Q: The target is an archaeal nicotinamide-nucleotide adenylyltransferase.

Target sequence: MSVALLPGRFQPFHRGHLAIAQTAVTDGHELLVMIGSAQEAATWENPFSAGERREMVAAGMAATGLSPRAIVAVEDIDDYDRWVAHVVARLGPFDCVYSANALVQRLFGTAGYPVIAPELQNRREWEGGAIRQALAVAGAWETALQPEVAALVLRYGGPERLRSLAPG

Starting minibinder: MSPDLREARRMYRRLLRQARRPKTRRKLRRAYDWFVGGNGGSDAAVLEHFEDAANYNIDDVLTGFY

In silico complex, binder last:
Amino acid sequence: MSVALLPGRFQPFHRGHLAIAQTAVTDGHELLVMIGSAQEAATWENPFSAGERREMVAAGMAATGLSPRAIVAVEDIDDYDRWVAHVVARLGPFDCVYSANALVQRLFGTAGYPVIAPELQNRREWEGGAIRQALAVAGAWETALQPEVAALVLRYGGPERLRSLAPG
Amino acid sequence: MSPDLREARRMYRRLLRQARRPKTRRKLRRAYDWFVGGNGGSDAAVLEHFEDAANYNIDDVLTGFY
Repeated sequence: MSVALLPGRFQPFHRGHLAIAQTAVTDGHELLVMIGSAQEAATWENPFSAGERREMVAAGMAATGLSPRAIVAVEDIDDYDRWVAHVVARLGPFDCVYSANALVQRLFGTAGYPVIAPELQNRREWEGGAIRQALAVAGAWETALQPEVAALVLRYGGPERLRSLAPG
Repeated sequence: MSPDLREARRMYRRLLRQARRPKTRRKLRRAYDWFVGGNGGSDAAVLEHFEDAANYNIDDVLTGFY
């Protein structure tokens, strides 16, 4: 079975990420999930730790019967030219990449990987920055998440965390 | 400079003004320089990336990874 890399920060894991994961499985791939920027936590851009993000991904996928081969957190490096080798060293081999992010697409594509750019659904609501903003201002953030993931976000104190981290 | 690159640069400058932390601004400059320096594919692809960041995924551009 072909192995598809699903890279993301998952800040938090949302229905847009789930949709991409489901597309990859429907296309016949086993999932390998990469949590990027694993060293980042407790900032406006990266409020949740790699451990918290791992829990959210695992819960969200389990709730829909998805069973990834692994969920692996990978730290950033300051060298785009070495980045793909850095990823492969930590995750092992995979056959293709599913990503809607143009930087990720270029990095893996230049390294010779097939890259599938899925069509994004409900892009304005199922988007990490919008969700984090809604958390900070008590907006409507729960509909972008599966109930199991929303429960984790609440357990982590997500709304208060985002409010305290918000600029200004 | 092509029209697409001019527009991408306008989007990038807007993102820089929104970025509040020096670390975030440094990552954004690094991504922009890398894309424009010949690694981003076509000029239209570079524009698409920064247009998406300005409209939807600002954090992906600011951090370099989704």

A: All structures and effects on binding here come from computer prediction, not from measurement.

Q: What does Y66M do at the binder's C-terminus?

A: The mutant comes out level with the starting design in the prediction. Tyr66 only grazes the target's Trp83, whereas methionine rests against target Tyr80. That new contact brings no clear gain, so the start remains the current lead.

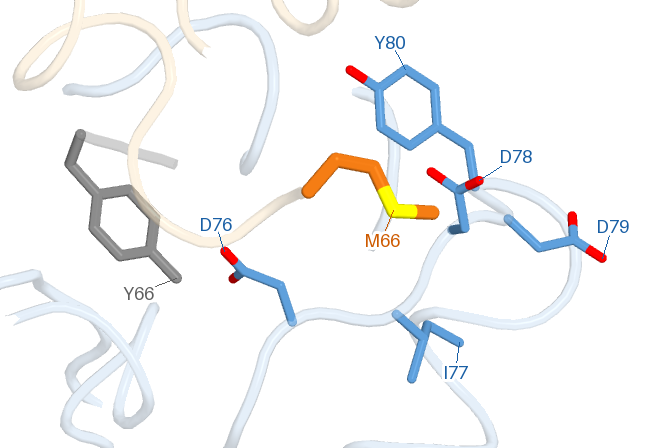
Y66M near target Asp78 and Tyr80, with the old side chain gray, the new one orange and target residues blue. These views use one predicted model apiece and draw its polar contacts as dashes; the discussion ignores those that don't recur across predictions.

Q: What about D52P, in helix 3?

A: It is predicted to bind worse than the current lead. Asp52 forms a salt bridge with the target's Arg123, and the mutant cannot be placed reliably. Proline removes the charge and tends to disrupt helices, and either could explain the loss.

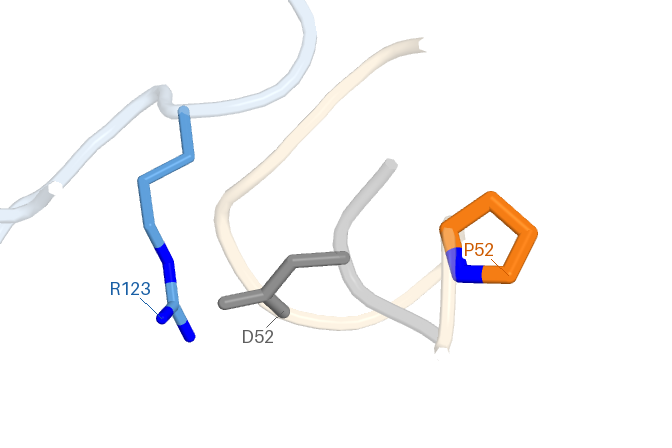
D52P beside target Arg123.

Q: And F65H, in the binder's tail?

A: The score is about the same. Phe65 lies against the target's Trp83, Val104 and Leu107; histidine keeps Trp83 and meets target Arg9 and Gly36 instead. Binder Phe35 also loses touch with target Ala102. The site seems to accept a more polar ring, but the mutation is not kept.

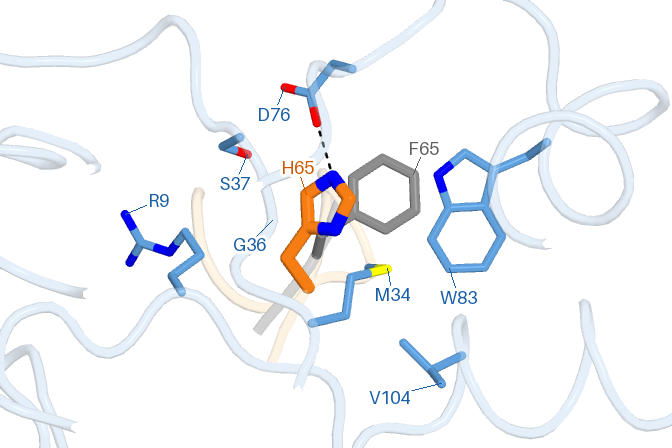
F65H among target Arg9, Gly36, Trp83 and Val104.

Q: How does I58Y fare in helix 4?

A: It ties with the current lead in the prediction. Ile58 brushes the target's Glu127, and tyrosine just reaches target Glu45. Neither engages much, which probably explains the tie.

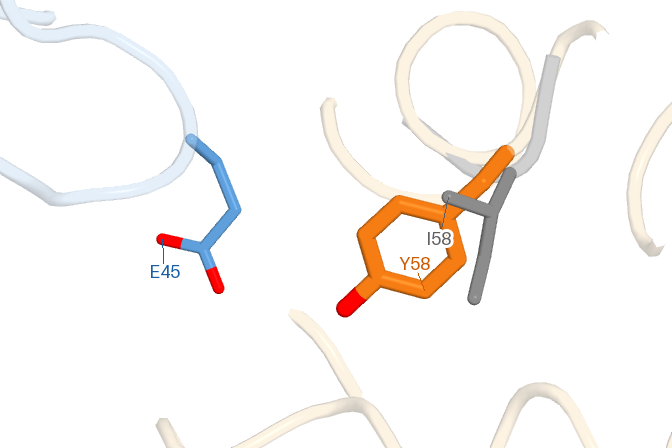
I58Y near target Glu45.

Q: What happens with R21I, in the loop before helix 2?

A: Predicted binding hardly changes, and Arg21 stays. Its salt bridge with the target's Glu45 gives way to a glancing contact from isoleucine. Elsewhere, binder Phe65 gains contact with target Tyr80, and binder Tyr66 with target Ser37, which may offset the loss.

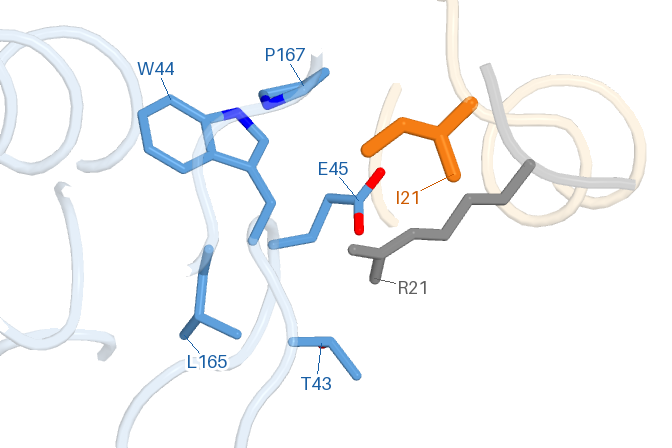
R21I near target Trp44, Glu45 and Pro167.

Q: Back at the C-terminus, what does Y66F do?

A: This mutant is on a par with the current lead by the score. Where tyrosine skims the target's Trp83, phenylalanine nestles among target Pro7, Gly8, Arg9, Met34, Trp83 and Val104, with a backbone hydrogen bond to Trp83. Binder Trp34 adds a hydrogen bond to target Asp81. The contacts do not explain why this earns nothing, and Tyr66 is retained.

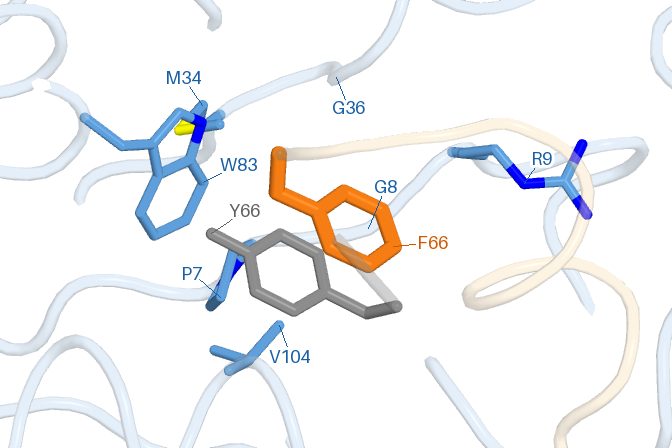
Y66F among target Pro7, Arg9, Met34, Trp83 and Val104.

Q: And T24R, in helix 2?

A: The prediction shows no real difference, so the current lead stands. Thr24 scarcely reaches the target's Glu45, while arginine lies against it and forms a salt bridge. Binder Arg21 already pairs with that glutamate, so another positive charge may add little.

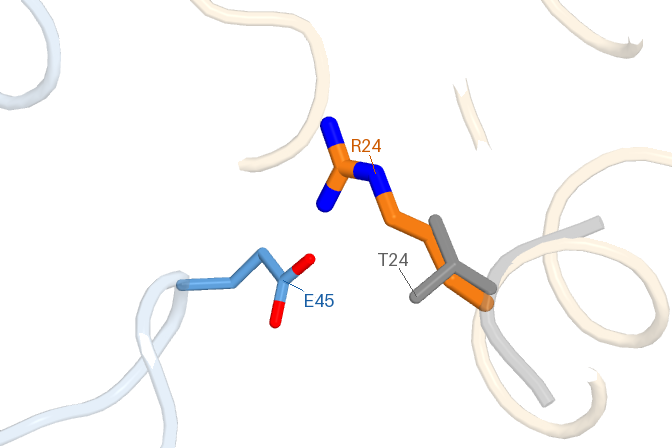
T24R beside target Glu45.

Q: How about T63R, in helix 4?

A: It comes out even in the prediction and is not kept. Thr63 touches and hydrogen-bonds to the target's Arg9; arginine pairs with target Asp76 instead. Binder Asp60 takes over the salt bridge to target Arg132 from binder Asp59 and hydrogen-bonds to the backbone of target Gly129. Binder Val61 gains a backbone hydrogen bond to target Asn101. These exchanges appear to balance.

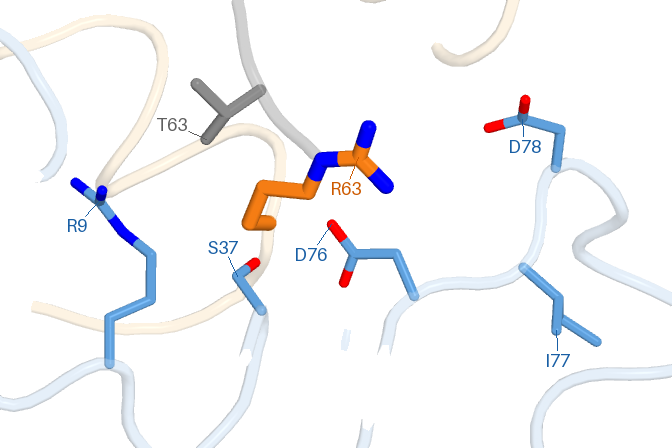
T63R near target Arg9 and Asp76.

Q: What does N57M do, in the loop before helix 4?

A: The mutant falls far behind the current lead in the prediction. Asn57 makes only faint contact with the target's Arg123 and Glu127, and with methionine no dependable binding arrangement emerges. Such light contacts do not explain so large a drop. Asparagine may support a loop shape that methionine cannot.

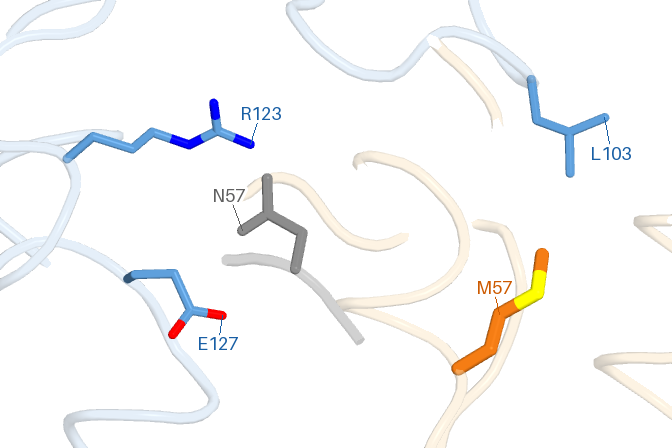
N57M near target Leu103, Arg123 and Glu127.

Q: And D60N, in helix 4?

A: It is predicted to bind about as well as the current lead, which stays. Asp60's salt bridge with the target's Arg9 disappears, while asparagine makes a backbone hydrogen bond to target Asn101 and binder Phe65 picks up target Tyr80. The charge seems dispensable in this setting.

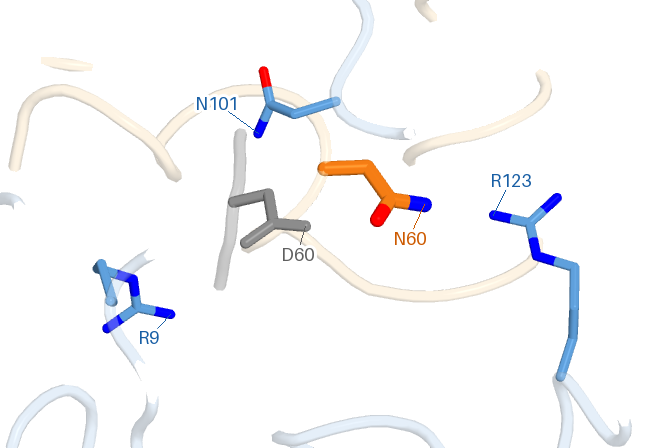
D60N near target Arg9, Asn101 and Arg123.

Q: How does R30P compare?

A: It is inferior by the score. Arg30, in helix 2, leans on the target's Asp78 and Tyr80, and the mutant's placement is uncertain. Proline removes that long side chain and probably distorts a helix that carries much of the interface.

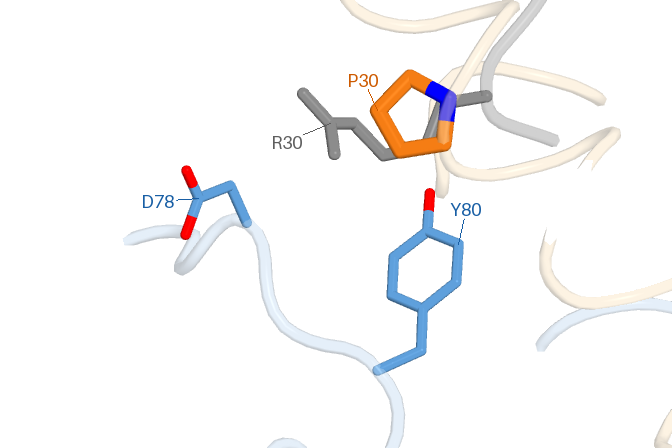
R30P beside target Asp78 and Tyr80.

Q: What about A45L, in helix 3?

A: This mutant comes out far ahead in the prediction and becomes the current lead. Ala45 has no consistent contact with the target, but leucine reaches target Ala102 and Arg106, plausibly extending the nonpolar patch formed by binder Trp34 and Phe35.

The binder also shifts. Its Tyr56 now meets target Glu127, and its Asn57 makes a backbone hydrogen bond to Glu127 and touches target Gly129. Binder Asp59 loses its salt bridge with target Arg132. The gain may reflect both the leucine's packing and the new fit.

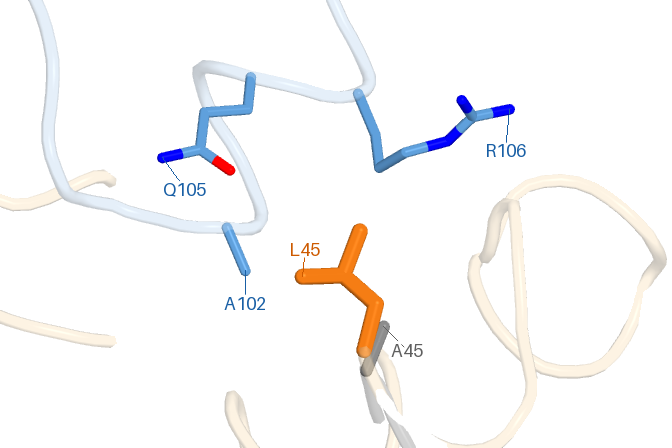
A45L beside target Ala102, Gln105 and Arg106.

Q: With Leu45 in place, what does W34D do in helix 2?

A: Predicted binding is far worse. Trp34 spreads across the target's Tyr80, Leu103, Arg106 and Leu107, and the aspartate mutant finds no convincing position on the target. A short, charged side chain is presumably a poor cover for this largely hydrophobic surface.

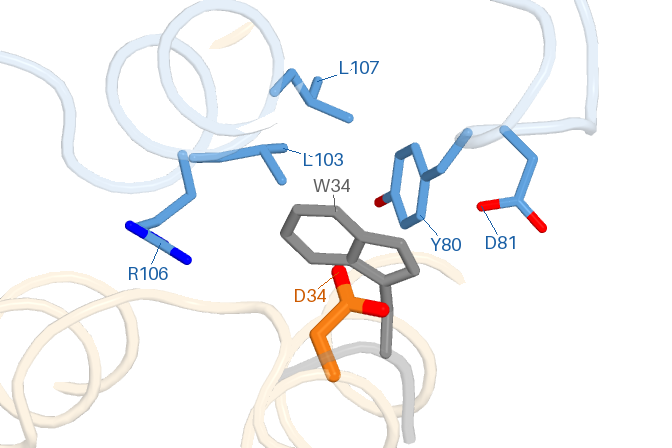
W34D among target Tyr80, Leu103, Arg106 and Leu107.

Q: And R21D?

A: By the score it is far inferior to the current lead. Arg21 rests on the target's Glu45 and forms a salt bridge, whereas aspartate puts a like charge beside it. The binder moves: its Arg20 gains contacts with target Glu45 and Pro167, and its Lys27 pairs with target Asp76. However, its Leu45 leaves target Ala102 and Arg106, and its Tyr56 leaves target Glu127. Since isoleucine is tolerated here in the starting design, repulsion seems a likelier cause than the missing bridge alone.

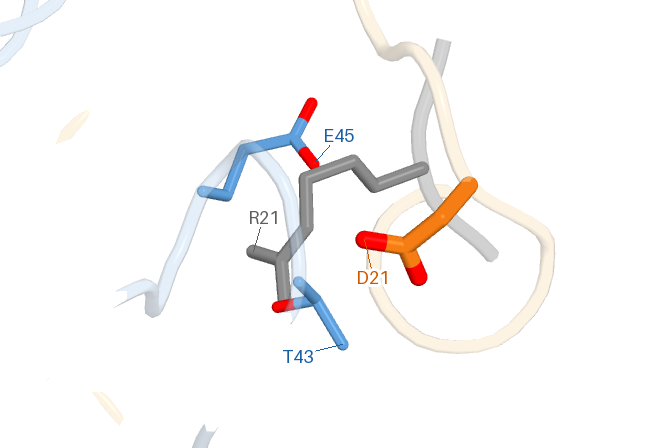
R21D near target Thr43 and Glu45.

Q: What happens with A31D, in helix 2?

A: The mutant is predicted to bind better and becomes the current lead, with Leu45 retained. Ala31 hardly reaches the target's Tyr80, while aspartate hydrogen-bonds to it. A carboxylate is a good partner for a tyrosine hydroxyl, which likely accounts for the gain.

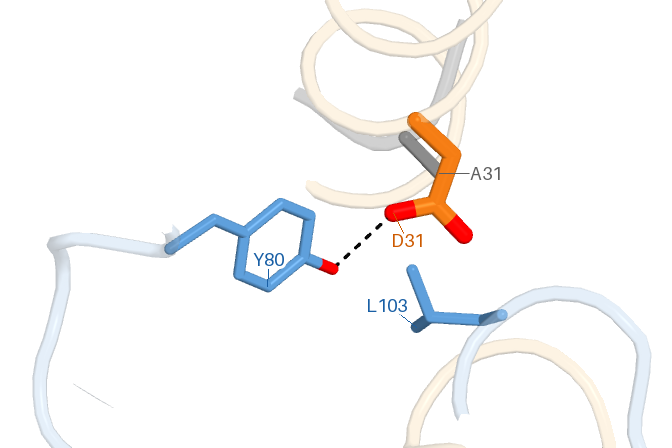
A31D near target Tyr80 and Leu103.

Q: How does S42P fare, in the loop between helices 2 and 3?

A: It lands far behind the current lead in the prediction. Ser42 has no stable target contact, and proline only brushes the target's Arg106. The losses lie elsewhere: binder Arg21 stops packing against target Glu45, binder His49 leaves target Ala102, and binder Asn57 loses its backbone hydrogen bond to target Glu127. Proline's restricted backbone may reshape the loop and disturb how the binder sits.

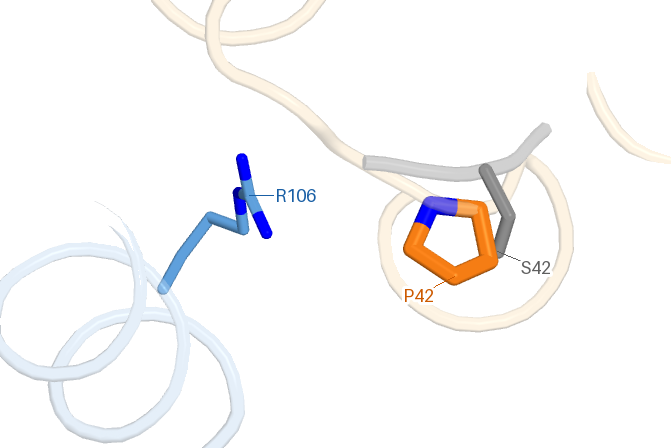
S42P near target Arg106.

Q: And its neighbor, G41A?

A: This mutant is predicted to bind far worse. Gly41 grazes the target's Arg106, and alanine packs against it, so the contacts alone do not explain the drop. The loop may need backbone angles that favor glycine, or may lack room for a methyl group.

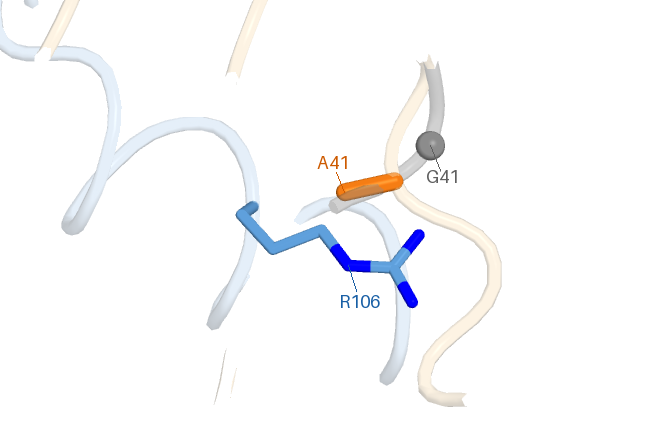
G41A beside target Arg106.

Q: Which design is best overall?

A: The A31D/A45L mutant, which comes out far ahead of the start in the prediction and has a confidently modelled interface.

Its sequence: MSPDLREARRMYRRLLRQARRPKTRRKLRRDYDWFVGGNGGSDALVLEHFEDAANYNIDDVLTGFY

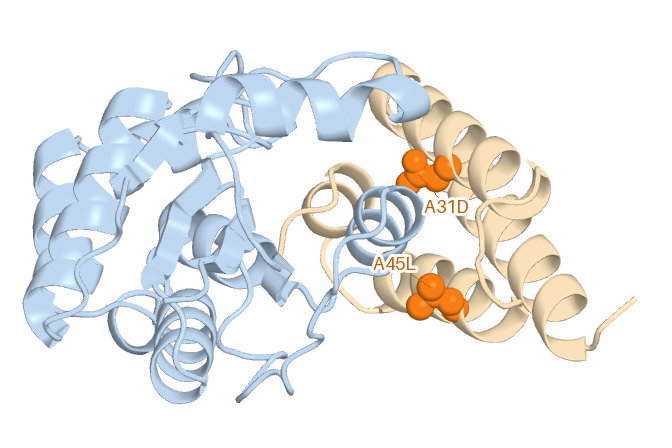
The whole final complex, with the target pale blue, the binder pale orange and the A31D/A45L side chains as orange spheres.

Q: What does this target want from a binder?

A: The predictions favor large nonpolar side chains over the target's Tyr80, Ala102, Leu103, Arg106 and Leu107. Binder Trp34, Phe35 and Leu45 supply them, with mutations directly supporting positions 34 and 45. At the edge of that patch, a hydrogen-bond acceptor such as binder Asp31 suits target Tyr80.

Complementary charges surround it in the model. Binder Arg21, Lys23 and Arg30 pair with target Glu45, Glu40 and Asp78 respectively, binder Asp52 with target Arg123, and binder Asp60 with target Arg9 and Arg132. Adding or removing a single salt bridge often matters little, as do the mutations tried at binder positions 58, 65 and 66, even when contacts multiply.

The predictions disfavor aspartate in place of binder Trp34, a negative charge at position 21 facing target Glu45, and proline at helical positions 30 and 52. They also favor keeping the binder's Gly41, Ser42 and Asn57, small or polar loop residues that seem to matter more than their contacts suggest.